Scientist: This site on the ferric uptake regulation protein mixes exposed hydrophobic side chains with charges of both signs. How does a helical minibinder cover the former while accommodating the latter?

The target is: MQVSIKEVVSIFKRNIERDNLRNTSSRITILKAAYSHKGHFSAETIFNAVKVEAQSVSLATVYNTLELLQQYGLVRTHKFGNQHTEYEATLGYAQHDHMICLDCDKVTEFCDPRIQMIRETMGELLEFQVEKHALNLYGHCQKASCEKAL

The starting binder is: MLSRAELEKEYAEFAGEELFYLLAPTLSRRRRRELRRRIAEAAREFERTGDIEEYFEALIRAGEALVDPNDEKAKRRVRLSDRHKNEALLFLAQ

Folding the sequences together gives this model.
């Protein structure tokens, strides 16, 4: 899944203005660097990438900007296995859920961001840190292409 | 396949219900009723204008107006709702 950087910047600008913070070129540069990176990255990775284009950007500014991006839902965080938080741009969900046909055993993967939103809402309401979920839906194909074993 | 407009309608309905579900446990009965009213008003305006970004903004302002500013749990729930709306906008942009 891909998203336009123009739309990402628009979302960022609205949120930062609501928080009465300045929309600086440094913050936009860091945002664009985060969205250019596929997969997980550290704050240091972003700092090194941004330093090539904007020598005055500090590591502290990178950290602070990444925290804003996380708050706004524009990056996600992972904090396992090392000293540093790892980040990932919010570009489609890696989690796939499954529909399984009980007649032909075909597995259809799907992704709906609302499922993860429900997971996070329940975690918030129940004061529980949810690490993962699995959703498998069992039923019957309704398309003519169902290939029964009969 | 749903059109962009049909997806926006689905996300608008989801966002309104989610906001109420997140905030209701933190609100008095009177403030729950007022939240319902403001969500319904925002939904009517969205039907008229088709502007989902303005609708999401109206939802967040309603939540901010009705939570106790000293209730950190309630404020965190407004922020969670706001994050989900930003994520919905990213998904809709594809």
């Amino acid at each position: 899944m891909q998203v336009s950087i123009k739309e990402v910047v628009s979302i960022f600008k609205r949120n930062i203005e609501r928080d009465n913070l300045r929309n600086t070129s440094s913050r936009i540069t860091i945002l664009k660097a985060a969205y250019s990176h596929k997969g997980h990255f550290s704050a240091e990775t972003i700092f090194n990438a941004v330093k090539v284009e904007a020598q005055s950007v500090s590591l502290a500014t990178v950290y602070n900007t990444l925290e804003l991006l996380q708050q706004y839902g524009l990056v996600r965080t992972h904090k396992f296995g090392n000293q540093h938080t790892e980040y990932e741009a919010t570009l489609g969900y890696a989690q796939h859920d499954h529909m399984i046909c009980l007649d032909c055993d075909k597995v259809t993967e799907f992704c709906d961001p609302r499922i993860q939103m429900i997971r996070e809402t329940m975690g918030e309401l129940l004061e529980f840190q949810v690490e993962k979920h699995a959703l498998n839906l069992y039923g019957h194909c309704q398309k003519a292409s169902c290939e029964k074993a009969l | 396949m749903l059109s962009r407009a049909e997806l926006e309608k689905e996300y608008a309905e989801f966002a309104g219900e989610e906001l109420f579900y997140l905030l209701a446990p933190t609100l008095s009965r009177r403030r729950r009723r007022e939240l319902r009213r403001r969500i319904a008003e925002a939904a009517r305006e969205f039907e008229r204008t088709g502007d989902i970004e303005e609708y999401f903004e109206a939802l967040i302002r309603a939540g901010e107006a009705l939570v106790d500013p000293n209730d950190e749990k309630a404020k965190r729930r407004v922020r969670l709702s706001d994050r989900h709306k930003n994520e919905a906008l990213l998904f809709l942009a594809q």

Colleague: All structures and outcomes here are computed, with each effect judged from a predicted interface and nothing measured in a lab. Each step edits the best design so far. Edited residues belong to the binder, and the partners they touch belong to the target.

Scientist: Take E10F with R79H. E10 forms a salt bridge with R114, while R79 grazes Q71.

Colleague: Predicted binding is reduced. H79 lies against Q71 and hydrogen-bonds to its backbone, but F10 hardly reaches R114. Losing the salt bridge may outweigh the gain, though neither edit is isolated.

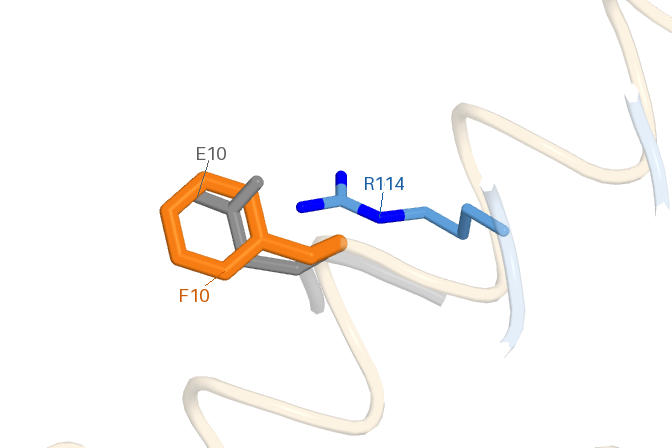
E10F beside target R114, with the old side chain gray, the new one orange and target residues blue. Dashes in these pictures mark polar contacts in a single prediction; the text follows the consensus of the predictions, so the two can differ.

Scientist: What about H84R? The histidine rests on M117 and hydrogen-bonds to E120.

Colleague: The modelled interaction gets much weaker, with no reliable placement of the binder. Arginine could pair with E120, but perhaps its length is hard to accommodate in these surroundings.

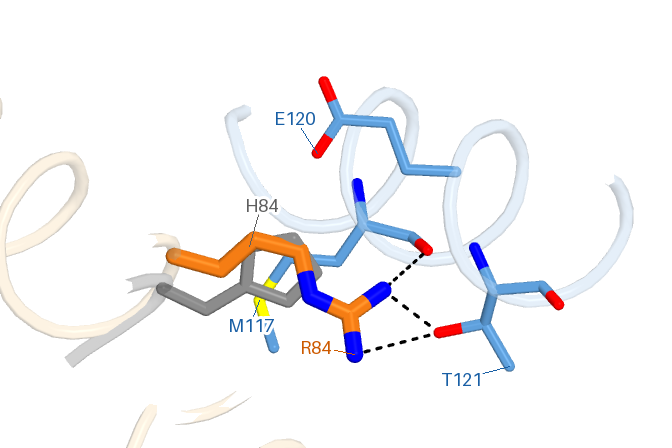
H84R with target M117, E120 and T121.

Scientist: And H84Y with R77K? H84 has those same contacts, and R77 lies along E124, forming a salt bridge.

Colleague: Together they are predicted to diminish binding sharply, leaving the pose uncertain. Lysine keeps the charge, so the bulkier ring at 84 is a suspect, but an unproven one.

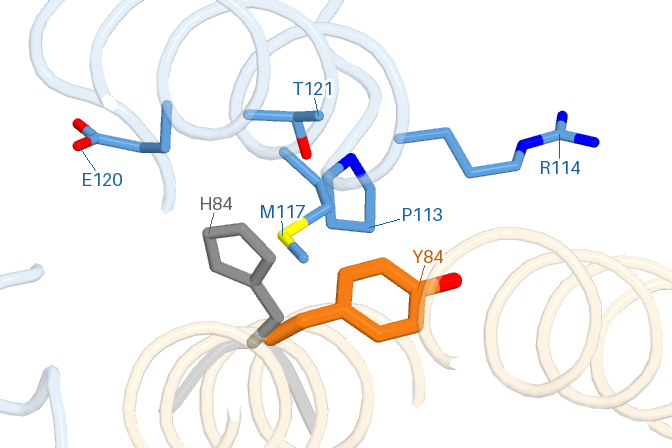
H84Y with target P113, R114, M117, E120 and T121.

Scientist: Y21G removes a ring that leans on L125. What happens?

Colleague: Predicted binding is essentially unchanged. Glycine scarcely touches L125, suggesting that this contact contributes little. The starting design stays.

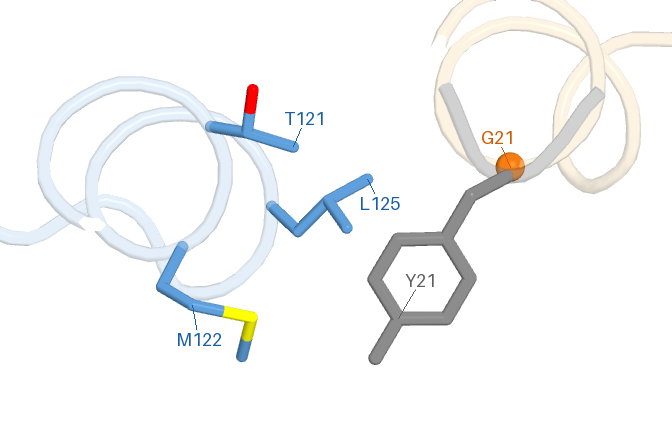
Y21G with target T121, M122 and L125.

Scientist: Now Y11W, F14Y, E57Q and D82L. Y11 contacts R114, F14 covers R114, M117 and I118, and both acids pair with R18.

Colleague: The modelled interaction gets weaker. The pose shifts, with W11 spreading over P113, R114 and M117 and Y14 keeping its partners. Both salt bridges to R18 disappear, which may cost more than the larger rings add.

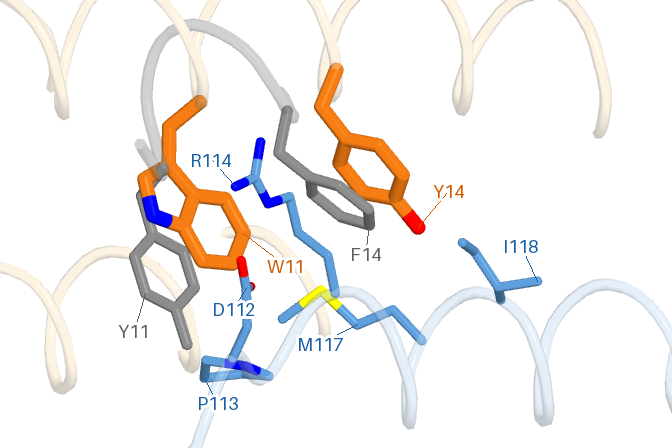
F14Y and Y11W with target D112, P113, R114, M117 and I118.

Scientist: How about Y11L with N86R? Y11 sits against R114. N86 touches I11 and hydrogen-bonds to N15 and the Y72 backbone.

Colleague: Predicted binding is greatly reduced, and no dependable pose emerges. A short amide can both donate and accept hydrogen bonds, which arginine's tip cannot, though the lost tyrosine may matter too.

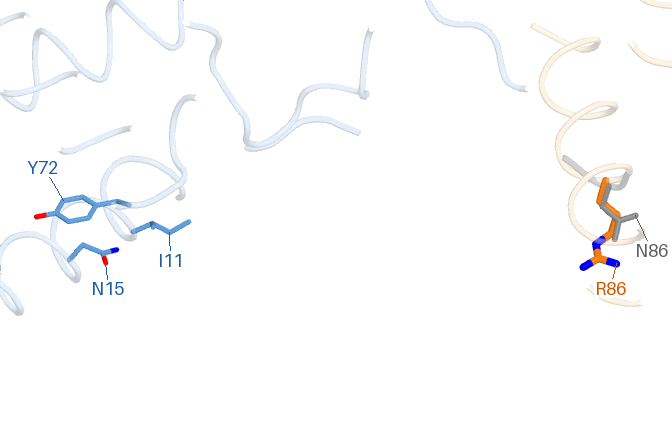
N86R with target I11, N15 and Y72.

Scientist: F91L changes the ring resting on P113. Does that matter?

Colleague: It is predicted to diminish binding greatly. Leucine still touches P113 and adds G92, while binder R83 loses its salt bridge to E120. The contacts hardly explain so large a drop, but a flat aromatic face may suit proline better.

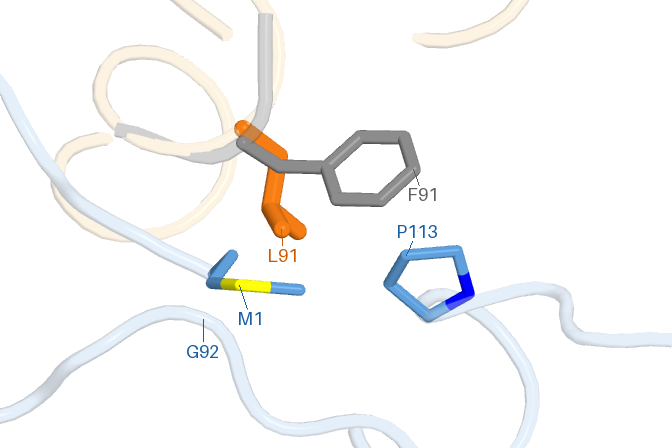
F91L with target M1, G92 and P113.

Scientist: Consider E87G and A88G. E87 pairs with the target's R76 but sits near the like-charged E120, and A88 brushes M117.

Colleague: The modelled interaction gets far weaker, without a trustworthy pose. Adjacent glycines probably loosen this helix, which carries much of the interface.

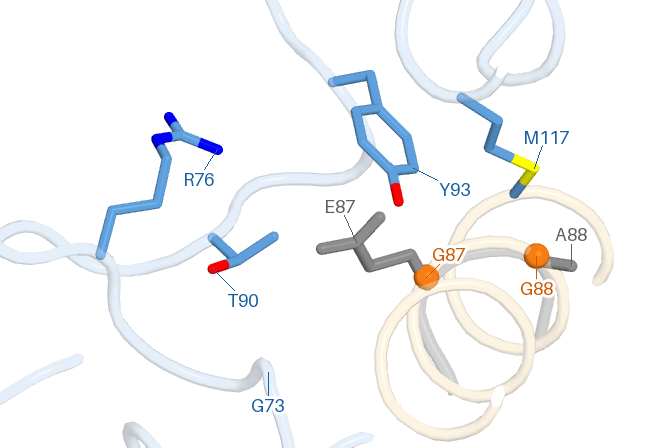
E87G and A88G with target G73, R76, T90, Y93 and M117.

Scientist: E57W replaces an acid paired with R18. How does it fare?

Colleague: Predicted binding is improved, making this the best design so far. Tryptophan lies across R14, N15 and R18, while binder E54 and E64 pick up salt bridges to R14 and R18, respectively. The broad ring likely suits the arginines' flat ends and aliphatic stems, with neighboring acids handling their charge.

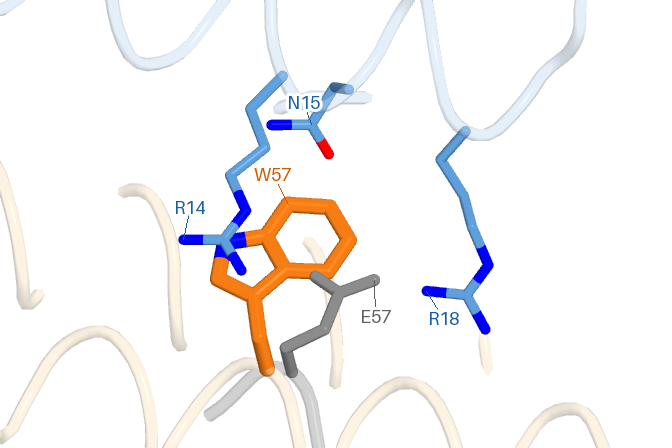
E57W with target R14, N15 and R18.

Scientist: With W57 in place, what does H84R do? Histidine still contacts M117 and E120.

Colleague: Predicted binding again falls steeply. R84 touches M117 and forms a salt bridge with E120, but binder R77 loses its bridge to E124 and binder L80 leaves E120. The new pairing seems to come at its neighbors' expense here.

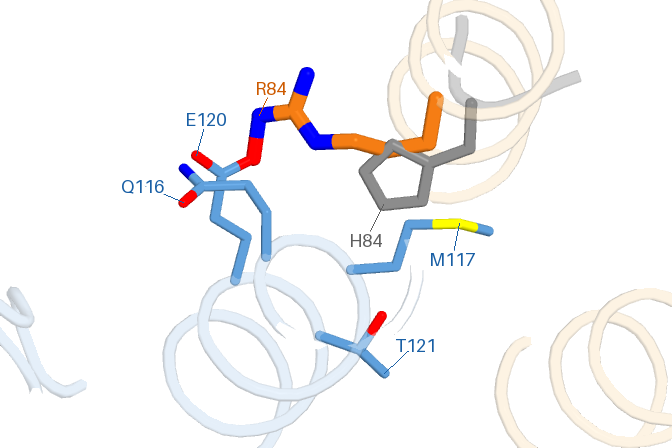
H84R with target Q116, M117, E120 and T121.

Scientist: Take E10S, F14L, R76M and H84K. E10 pairs with R114 and binder R76 with E124. F14 covers R114, M117 and I118, and H84 meets M117 and E120.

Colleague: The modelled interaction gets much weaker, and the binder has no convincing position. Removing charge pairs while shrinking the hydrophobic cover may be too much, but blame cannot be divided.

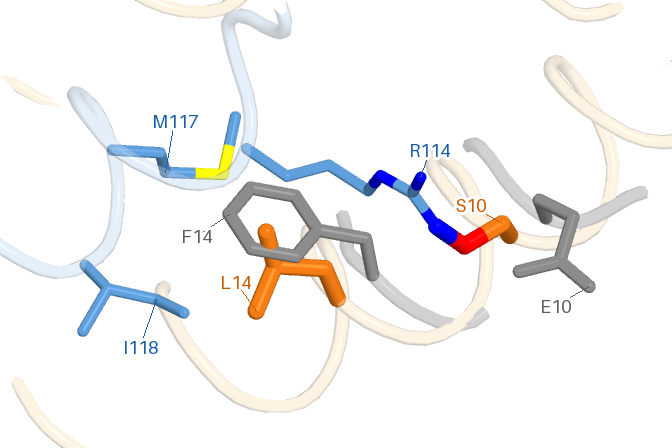
F14L and E10S with target R114, M117 and I118.

Scientist: What of Y11L, W57E, R76A and H84E? Y11 now hydrogen-bonds to D112 and touches R114, W57 spans R14, N15 and R18, binder R76 pairs with E124, and H84 meets M117 and E120.

Colleague: This set is predicted to diminish binding severely. E57 regains its R18 salt bridge, but L11 cannot hydrogen-bond to D112, A76 has no lasting contact, and E84 puts an acid against E120. Any of these, or losing the tryptophan, could contribute.

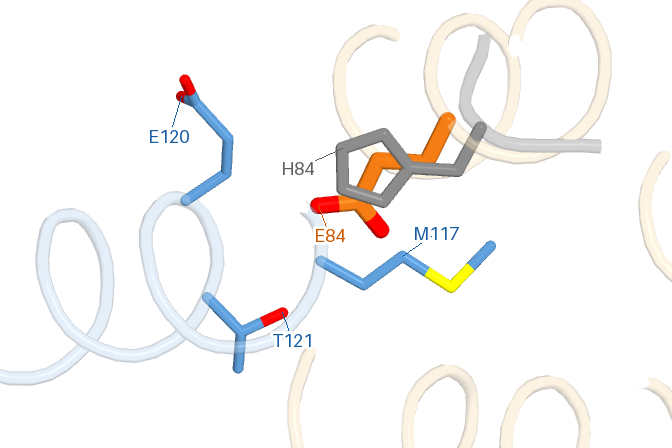
H84E with target M117, E120 and T121.

Scientist: E18N alters a hydrogen-bond partner of T121. What follows?

Colleague: Predicted binding is reduced. Asparagine keeps that bond, so the contacts offer no explanation. Its poorer helix-forming tendency is one possibility.

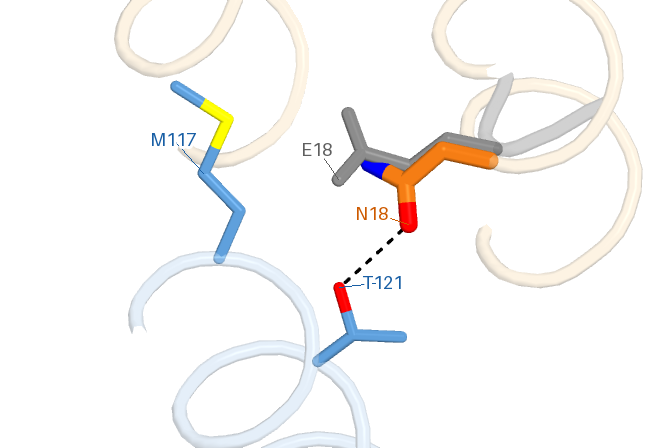
E18N with target M117 and T121.

Scientist: And E87Q with A88F? E87 now rests on G73, still near E120, and A88 only skims M117.

Colleague: The modelled interaction gets stronger, and both edits carry forward. F88 reaches P113, R114 and M117, while Q87 makes only light contacts. Covering that patch and removing a negative charge near E120 could each help.

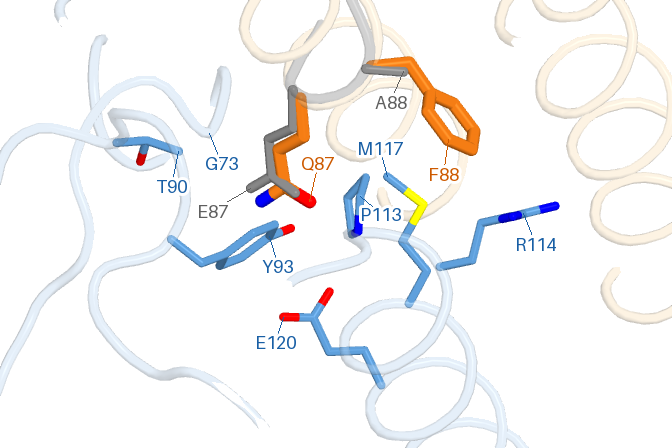
E87Q and A88F with target G73, T90, Y93, P113, R114, M117 and E120.

Scientist: Now W57Y, K73H, L89W and Q94M. W57 covers R14, N15 and R18, K73 pairs with E127, L89 touches I11, and Q94 touches V3.

Colleague: Predicted binding drops drastically, and the pose becomes unreliable. Crowding at I11 or the loss of lysine's charge might be responsible, but the edits cannot be separated.

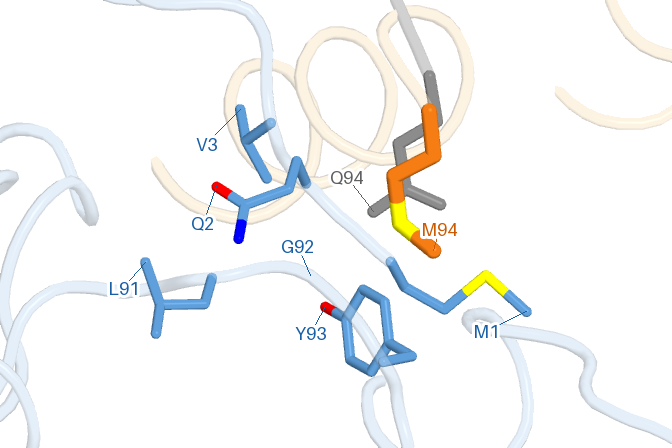
Q94M with target M1, Q2, V3, L91, G92 and Y93.

Scientist: What about L80M, where leucine lies against E120 and E124?

Colleague: That is predicted to diminish binding. Methionine keeps both partners, but binder W57 and E54 lose contacts with R14. Perhaps the longer, more flexible chain changes how the binder sits.

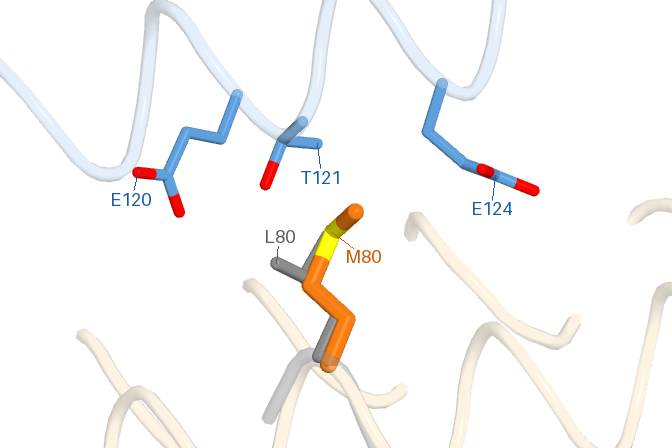
L80M with target E120, T121 and E124.

Scientist: Consider E10D, A15F, H84R and F88L. E10 pairs with R114, A15 has no persistent contact, H84 meets M117 and E120, and F88 covers P113, R114 and M117.

Colleague: Predicted binding is improved, so all are kept. R84 lies on M117, pairs with E120, and hydrogen-bonds to T121 and the M117 backbone. L88 retains M117, D10 barely reaches R114, and F15 stays off the target. Arginine fared badly alone, so its new surroundings, including binder Q87 and L88, may let it fit. No single edit can take the credit.

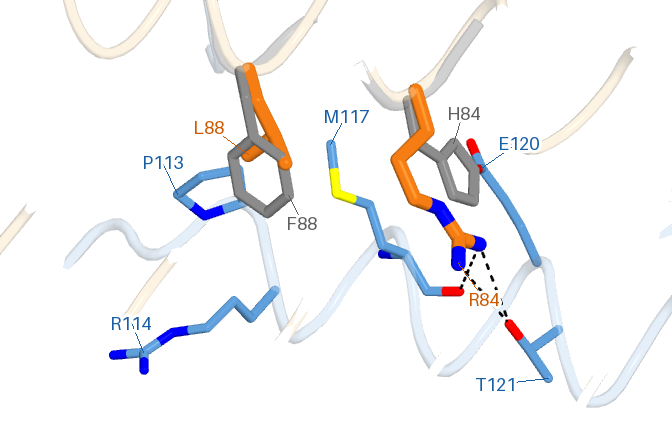
H84R and F88L with target P113, R114, M117, E120 and T121.

Scientist: Which design is best overall?

Colleague: That one, carrying E10D, A15F, E57W, H84R, E87Q and A88L relative to the start. Its modelled interaction is far stronger, with a confidently predicted interface.

Its sequence is: MLSRAELEKDYAEFFGEELFYLLAPTLSRRRRRELRRRIAEAAREFERTGDIEEYFWALIRAGEALVDPNDEKAKRRVRLSDRRKNQLLLFLAQ

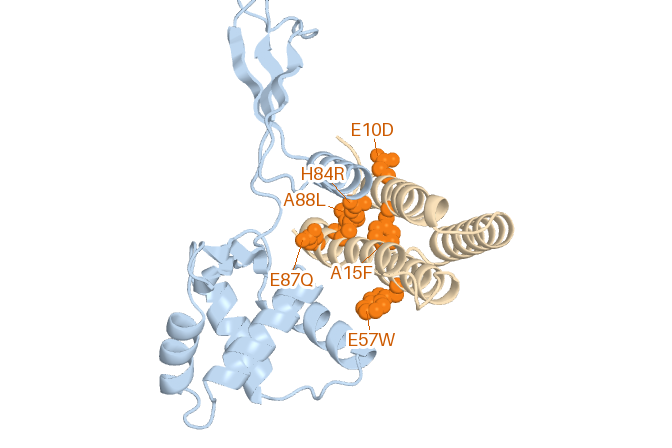
The final complex, with the target pale blue, the binder pale orange and side chains that differ from the start as orange spheres.

Scientist: So what does this target want from a binder?

Colleague: The predictions favor tryptophan at binder 57 across target R14 and R18, with acids nearby, and phenylalanine at 91 against target P113. They prefer glutamate to asparagine at binder 18 and leucine to methionine at 80. Neutral glutamine at 87 and a hydrophobic side chain at 88, over target M117, are favored together. Arginine at 84 suits target E120 and T121 only in the final combination.

The best model also keeps binder Y11 and F14 over target R114, N86 hydrogen-bonded to target N15 and Y72, leucines near target I11, and positive side chains facing target E124 and E127, although none is tested alone. Binder Y21 looks dispensable. The predictions argue against adjacent glycines in the main contact helix, changing 84 by itself to arginine, and stripping several salt bridges at once.